The target was an SRPBCC family protein from Nitriliruptor sp.

Target sequence: MPTVSSSIEIAAPEEPVWDLESDPRRYPEWVVATDRMLDVPSDALRHGATYREYGGVAPFKSESEWLVTVFEPHRRQVHLGDDGTVELELTIEIEPIDGGSRLTHTLEARPRGLLGALLRLMWPLIVSRRLQRSNDQTVANAKRLVESGST

Starting binder: SDVELFVASMSRALLEESLPYLRRKFREVKAEIERAGGGASPAALRLKAMIKDMIEQIKRRLAQ

Co-folded model of the target and the binder:
Amino acid sequence: MPTVSSSIEIAAPEEPVWDLESDPRRYPEWVVATDRMLDVPSDALRHGATYREYGGVAPFKSESEWLVTVFEPHRRQVHLGDDGTVELELTIEIEPIDGGSRLTHTLEARPRGLLGALLRLMWPLIVSRRLQRSNDQTVANAKRLVESGST
Amino acid sequence: SDVELFVASMSRALLEESLPYLRRKFREVKAEIERAGGGASPAALRLKAMIKDMIEQIKRRLAQ
């Protein structure tokens, strides 16, 4: 079960949350698992956009390629990533709530080969905890940036 | 190696927690291989070797 999900309530409407999520140039500022962007479009993301980044969760850092496969403005994005060893699916969901928005990041990992076997073996003890913590911190960072007006 | 990186990143508390878990997994895979009587899959043999490598590296870290 290589999936983690994190949700947080943000005291802001959907639009500033969506704008932050749609700007990969800023990912290193708040996405814990993104150390730096390697190749990113000059415009905001859209369906079919691609980007490359360096990042990950210790002890695994790598370069990965990403594709936006779903892009429903102010509601939902799906990004498919691949670093050659692990296929990743990131689902970003924003829903309106009383007093703001709820942001949810769901990350599914599909590892391959021997690394895949290692990750599946250690998933219950280690990997899920590290991914969950990273994912929790990431949505908390998004909340802080949006609520402070730094978007 | 991926095993070496994994173990190097673990706290002492996590190393201690992981050891009984990995010993149990090793026994399970070993028993499965023995039941196969020479017909064990290459994947099972690789998994057993990986678990053994992890256990040995964890034991070395805990002995420090």

Every structure and every effect on binding described here was computed rather than measured.

## Tyr21→Phe

The binder's Tyr21 lay against target Leu125 and hydrogen-bonded to the backbone of target Leu121. With Phe there, predicted affinity was lower than for the starting design, the first reference. The variant could not be placed reliably, perhaps because Phe lacks the hydroxyl that made the bond.

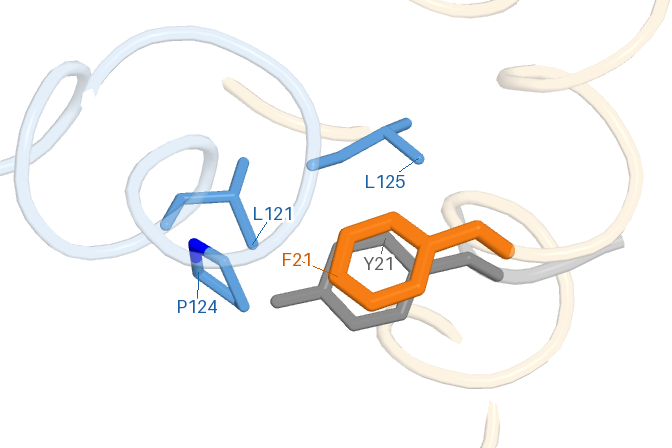
Tyr21→Phe, with the old side chain gray, the new one orange, and target Leu121, Pro124 and Leu125 blue. Throughout, dashed lines are the polar contacts of just the one model drawn; some don't hold up in repeat predictions, and the text doesn't count them.

## Met10→Glu

Met10, in a binder loop, rested on target Ile126. The predicted effect of Glu was negative, and the binding geometry became uncertain. A carboxylate was probably a poor cover for that hydrophobic side chain.

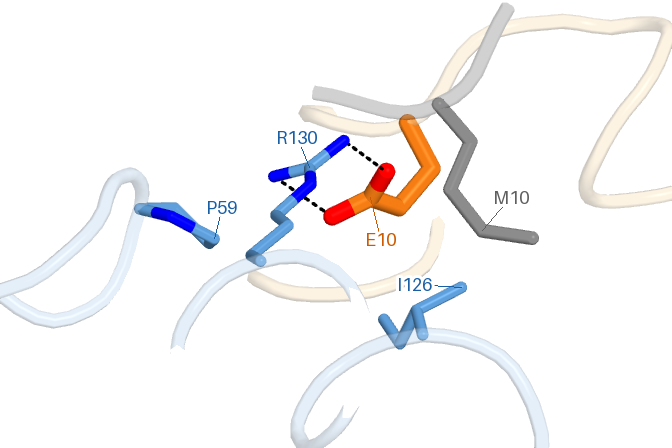
Met10→Glu near target Pro59, Ile126 and Arg130.

## Met50→Tyr

From the binder's third helix, Met50 touched target Leu114, Ala117 and Leu118. Tyr lowered predicted affinity and left no dependable model of the complex. Its rigid ring may have fitted less easily than a flexible aliphatic chain.

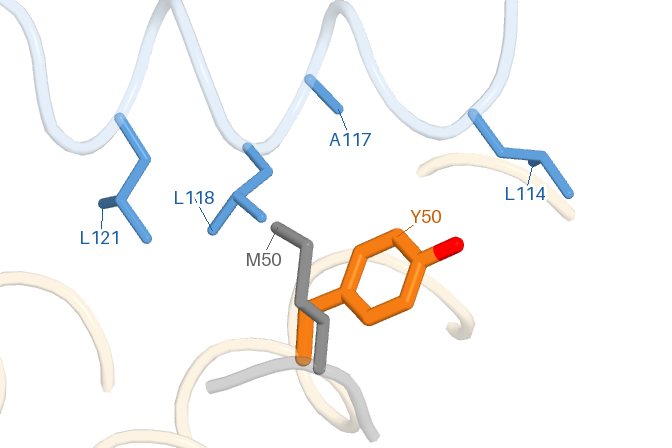
Met50→Tyr with target Leu114, Ala117, Leu118 and Leu121.

## Leu5→Gln, Glu17→Arg, Ile51→Ala

Binder Leu5 and Ile51 contacted target Pro59 and Leu121 respectively, while Glu17 formed a salt bridge with target Arg129. The combined predicted effect was negative. The new contacts were unresolved, but charge repulsion and lost hydrophobic surface could both have contributed.

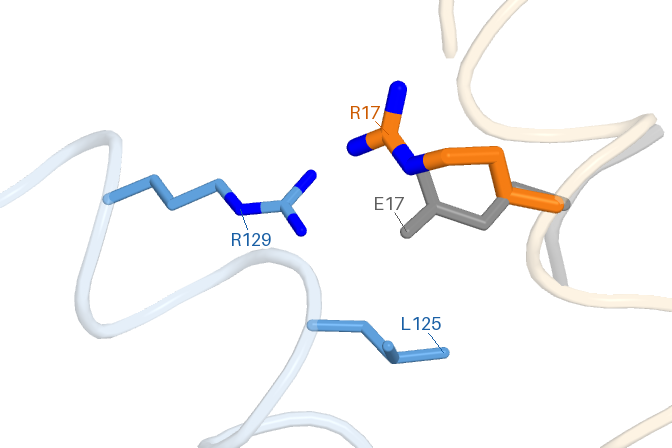
Glu17→Arg, overlaid on the reference pose, beside target Leu125 and Arg129.

## Phe6→Asn, Glu17→Gln, Tyr21→Ile

In the binder's first helix, Phe6 nestled among target Pro59, Phe60, Leu118, Met122 and Val127. Glu17 and Tyr21 made their polar links to target Arg129 and Leu121. Predicted affinity fell, with no clear docking arrangement. Small, polar Asn seemed ill suited to that hydrophobic cluster, though the variant also gave up a charge and a hydroxyl.

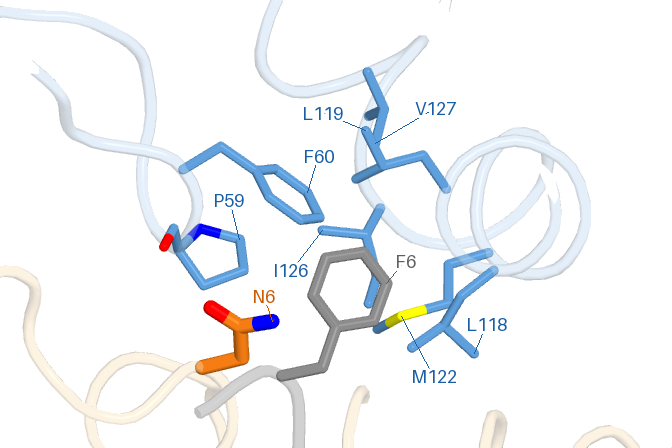
Phe6→Asn amid target Pro59, Phe60, Leu118, Met122 and Val127.

## Lys25→Val

Lys25, on the binder's second helix, leaned against target Leu121. Val gave lower predicted affinity and an uncertain placement. Although hydrophobic, it is short and β-branched, so it may have reached less far or destabilized the helix.

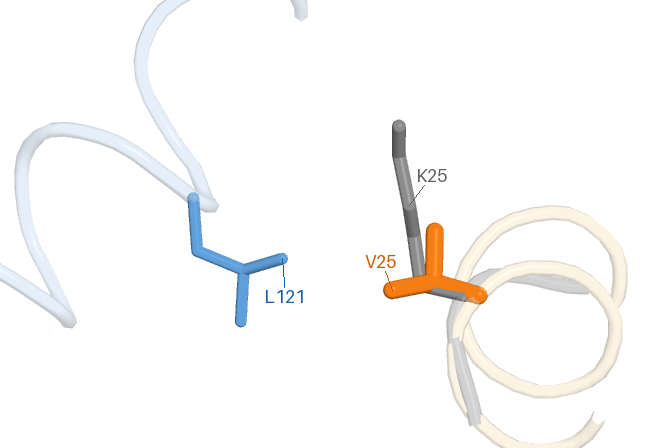
Lys25→Val, superimposed on the reference, next to target Leu121.

## Leu5→Arg, Leu14→Val, Tyr21→Phe

Binder Leu5 met target Pro59, Leu14 met target Ile126, and Tyr21 bonded to the target backbone. The predicted effect was negative, and no trustworthy complex emerged. Tyr21→Phe had done likewise alone, so little could be concluded about the other substitutions.

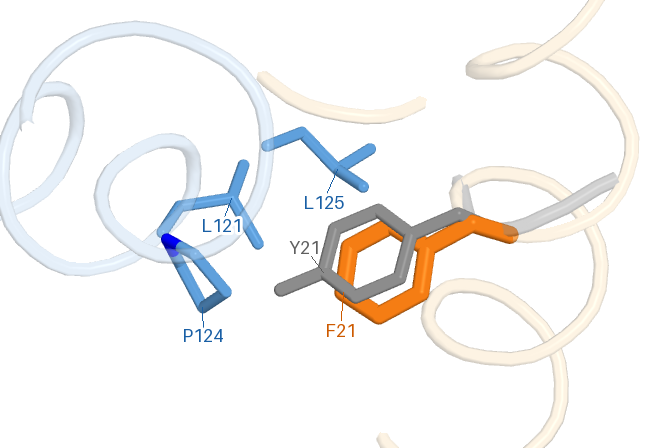
Tyr21→Phe in the reference pose, with target Leu121, Pro124 and Leu125.

## Leu14→His, Met50→Phe, Ile51→Phe

Binder Leu14 touched target Ile126, while Met50 and Ile51 covered the target helix from Leu114 to Leu121. This variant had much lower predicted affinity and no settled orientation. Two adjacent rings might have crowded the interface, although His14 could have shared responsibility.

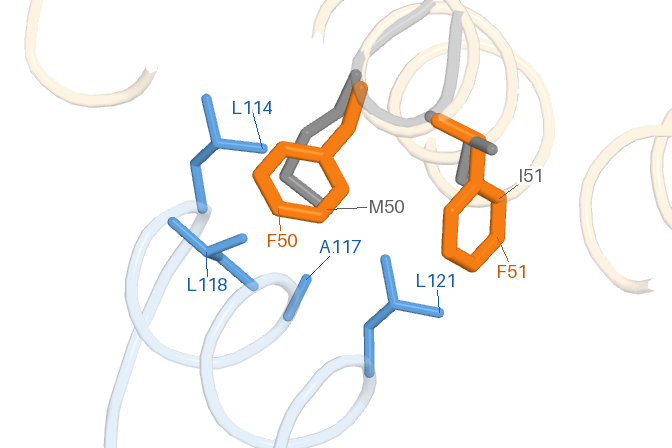
Met50→Phe and Ile51→Phe, overlaid on the reference, facing target Leu114, Ala117, Leu118 and Leu121.

## Lys25→Gln

Another substitution replaced the binder lysine lying against target Leu121. Its predicted effect was strongly positive, and the variant became the reference. Gln25 touched the same leucine, so the contacts did not explain the gain. Unlike Val, Gln keeps a long, helix-friendly chain, and shedding the positive charge may have helped.

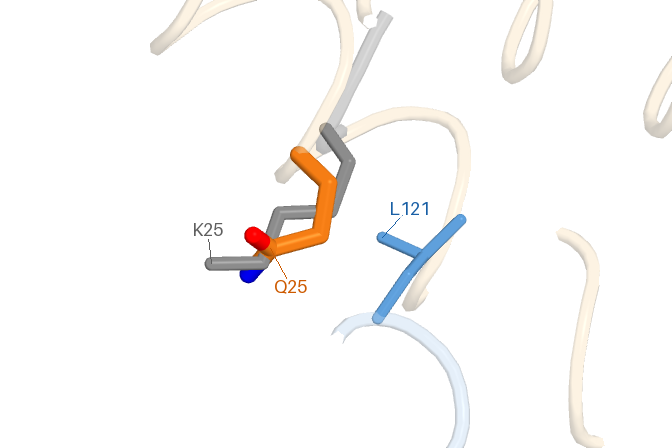
Lys25→Gln beside target Leu121.

## Ser9→Glu, Ser18→Ala, Ile51→Val

Binder Ser9 touched target Pro59 and hydrogen-bonded to target Arg130 through both backbone and side chain. Ser18 grazed target Met122, Leu125 and Ile126, and Ile51 met target Leu121. Predicted affinity dropped far below that of the Gln25 reference, leaving the geometry in doubt. Glu might have been too large for serine's niche, but its effect was not isolated.

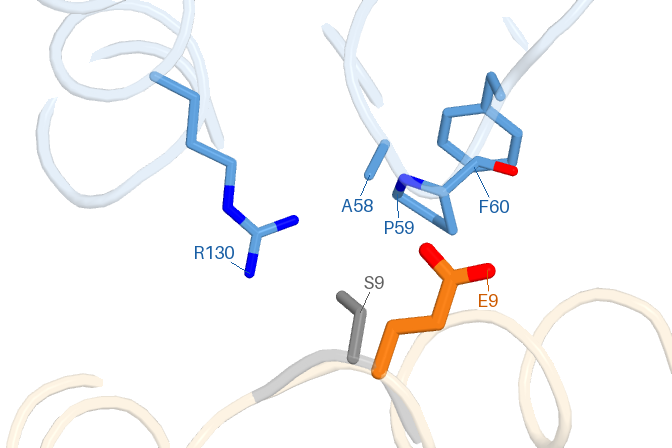
Ser9→Glu, placed in the reference pose, near target Pro59, Phe60 and Arg130.

## Glu17→Gln, Leu22→Phe, Arg46→Lys

Binder Glu17 paired with target Arg129, Leu22 sat against target Leu121 and Met122, and Arg46 just brushed target Leu114. Together the substitutions had a strongly negative predicted effect. Without a reliable complex, the lost salt bridge and the added bulk at position 22 both remained plausible causes.

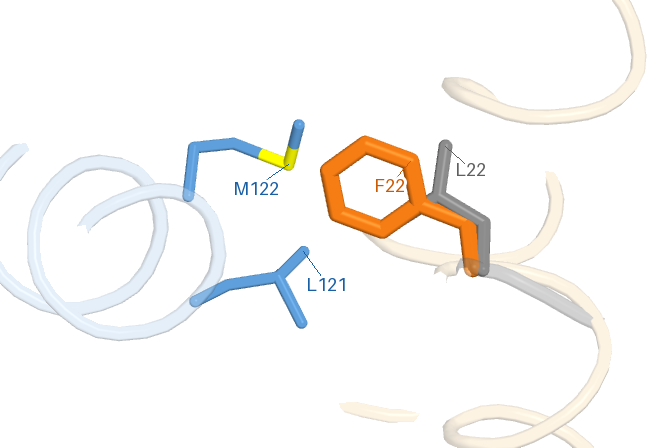
Leu22→Phe, superimposed on the reference, with target Leu121 and Met122.

## Glu17→Leu, Ser18→Trp, Tyr21→Trp

These binder residues faced the target from Leu121 to Arg129, with Glu17 in its salt bridge, Ser18 in faint contact, and Tyr21 now against Leu121, Pro124 and Leu125. Predicted affinity was much lower and the docking ambiguous. Two tryptophans may have overfilled the space, and Leu could not pair with arginine.

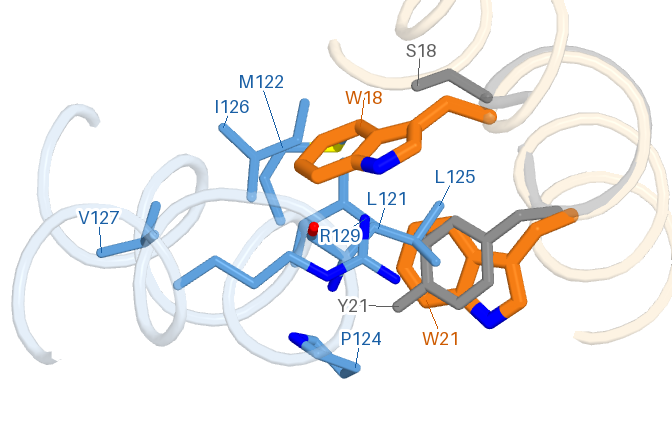
Ser18→Trp and Tyr21→Trp, overlaid on the reference, along target Leu121, Met122, Leu125 and Ile126.

## Ser9→Ala, Tyr21→Leu, Leu22→Phe

Binder Ser9 and Tyr21 hydrogen-bonded to target Arg130 and Leu121 respectively, and Leu22 touched target Leu121 and Met122. A large fall in predicted affinity followed, with no credible placement. Removing both hydroxyls may have cost the interactions that held the binder in register.

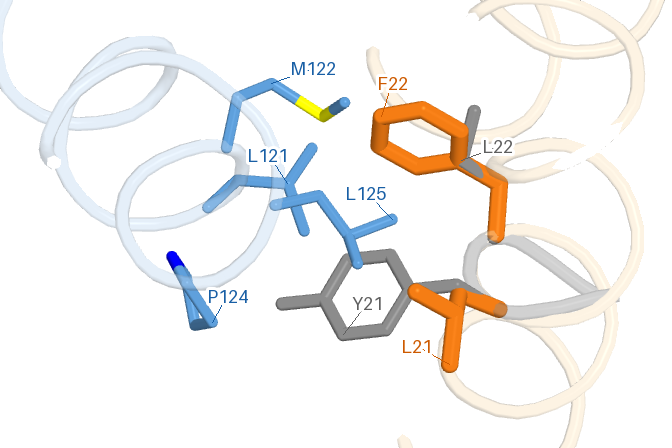
Tyr21→Leu and Leu22→Phe in the reference pose, by target Leu121, Met122, Pro124 and Leu125.

## Leu5→Tyr, Phe6→Asn, Ser18→Asp

Binder Leu5 now rested on target Phe60, Phe6 filled its hydrophobic cluster, and Ser18 skimmed target Met122, Leu125 and Ile126. The predicted effect was strongly negative. The contacts could not be established, but Asn6 and Asp18 would both have presented polar groups to a greasy surface.

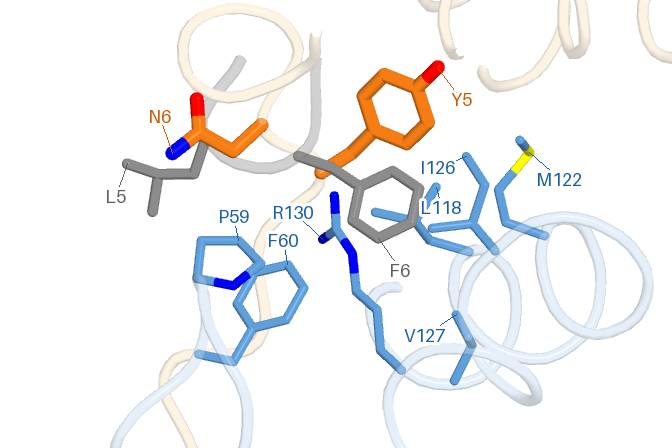
Leu5→Tyr and Phe6→Asn, superimposed on the reference, around target Pro59, Phe60, Leu118 and Met122.

## Glu17→Leu, Tyr21→Gln, Met54→Lys

Binder Glu17 and Tyr21 held target Arg129 and the Leu121 backbone, while Met54 lay on target Leu118 and Met122. Predicted affinity came out far lower, with no well-defined complex. Burying a lysine could have been costly, as could losing the salt bridge or the ring.

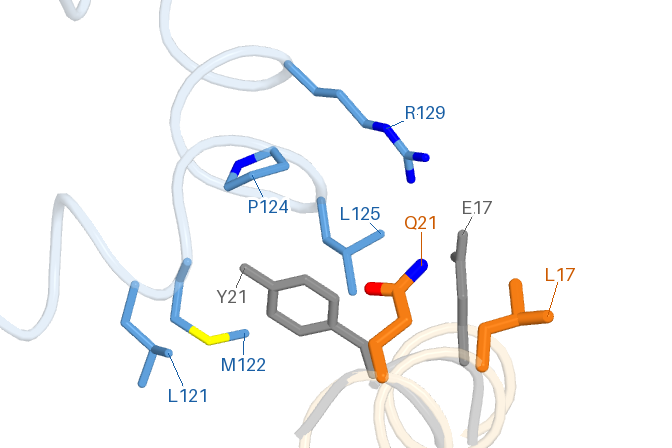
Glu17→Leu and Tyr21→Gln, overlaid on the reference, near target Leu121, Leu125 and Arg129.

## Tyr21→Phe with Gln25 present

In this reference, binder Tyr21 touched target Leu121, Pro124 and Leu125 and retained its backbone hydrogen bond. Phe alone had a strongly negative predicted effect and made the placement unreliable. The same direction in two backgrounds suggested that the hydroxyl itself mattered.

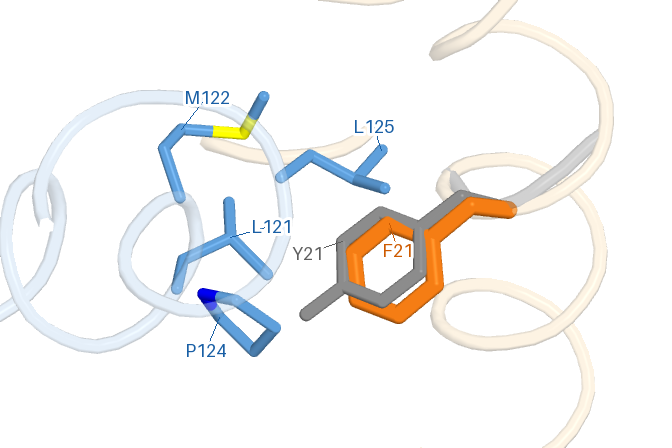
Tyr21→Phe in the reference pose, with target Leu121, Met122, Pro124 and Leu125.

## Ser9→Tyr, Leu14→Ala, Leu22→Asn

Binder Ser9 bonded to target Arg130, Leu14 touched target Ile126, and Leu22 met target Leu121 and Met122. The variant's predicted affinity was much lower and its orientation unclear. Crowding at position 9 or thinner hydrophobic cover from the other substitutions might have been responsible.

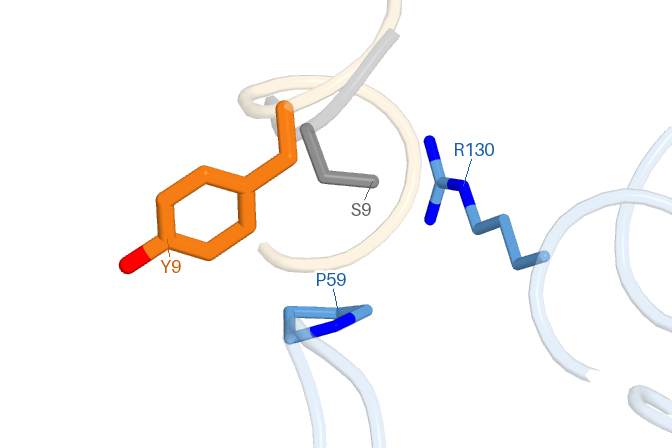
Ser9→Tyr, superimposed on the reference, beside target Pro59 and Arg130.

## Leu14→Glu, Leu47→Asn, Lys52→Gly

Binder Leu14 rested on target Ile126, whereas Leu47 and Lys52 had no consistent target partners. Predicted affinity was much higher, and all three substitutions passed into the new reference. Glu14 kept the Ile126 contact and added a salt bridge to target Arg130. Asn47 grazed target Ala117, Gly52 still had no steady partner, and binder Met50 gained a contact with target Leu121. The salt bridge offered a plausible explanation, but no variant separated the three changes.

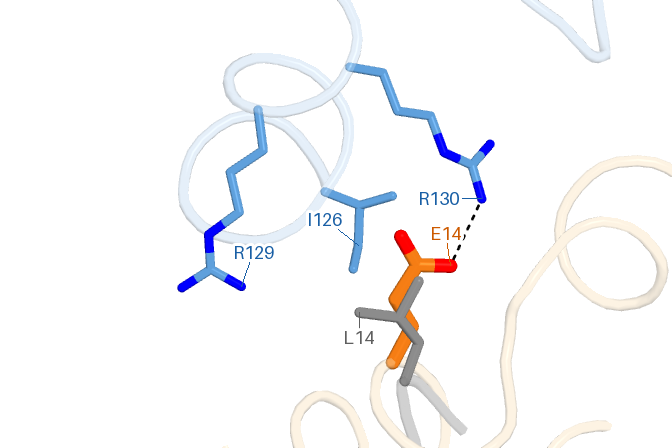
Leu14→Glu with target Ile126, Arg129 and Arg130.

## Ala44→Glu, Arg46→Gln, Met50→Leu

Binder Ala44 had no regular target contact, Arg46 brushed target Leu114, and Met50 touched target Ala117, Leu118 and Leu121. Predicted affinity was essentially unchanged, so the reference stayed. Leu50 kept methionine's contacts, while neither Glu44 nor Gln46 steadily engaged the target. One aliphatic chain could apparently stand in for another here.

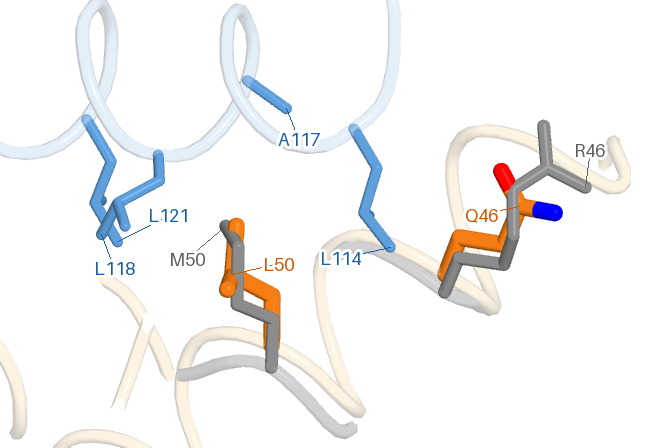
Met50→Leu and Arg46→Gln near target Leu114, Ala117, Leu118 and Leu121.

The best design overall carried Leu14→Glu, Lys25→Gln, Leu47→Asn and Lys52→Gly. Its interface was confidently modelled, and its predicted affinity was far higher than at the start.

Final binder: SDVELFVASMSRAELEESLPYLRRQFREVKAEIERAGGGASPAALRNKAMIGDMIEQIKRRLAQ

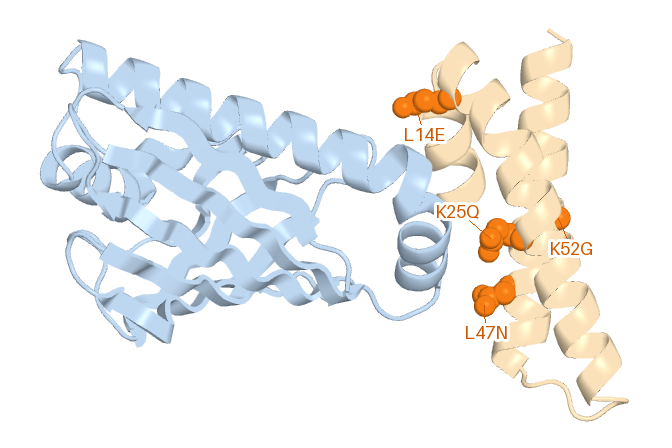
The final complex, with the target pale blue, the binder pale orange and the substituted side chains as orange spheres.

The predictions favored a binder that covered the target's hydrophobic helical surface and Pro59–Phe60 loop. Binder Phe6 made the broadest contacts, supported by nonpolar side chains at 5, 10, 22, 51 and 54, with Asp2 against target Phe60 and Leu115. Position 50 suited Met or, in combination, Leu, and position 25 preferred Gln to Lys or Val.

They also favored well-placed polar anchors on the binder: the Tyr21 hydroxyl for the target's Leu121 backbone, Ser9 and Glu14 for target Arg130, and Glu17 for target Arg129. Single substitutions argued against Phe21, Glu10, Val25 and Tyr50. Combined substitutions argued more tentatively against replacing Phe6, Ser9 or Glu17, adding bulky rings at 18, 22 or 51, and putting a charge at 54.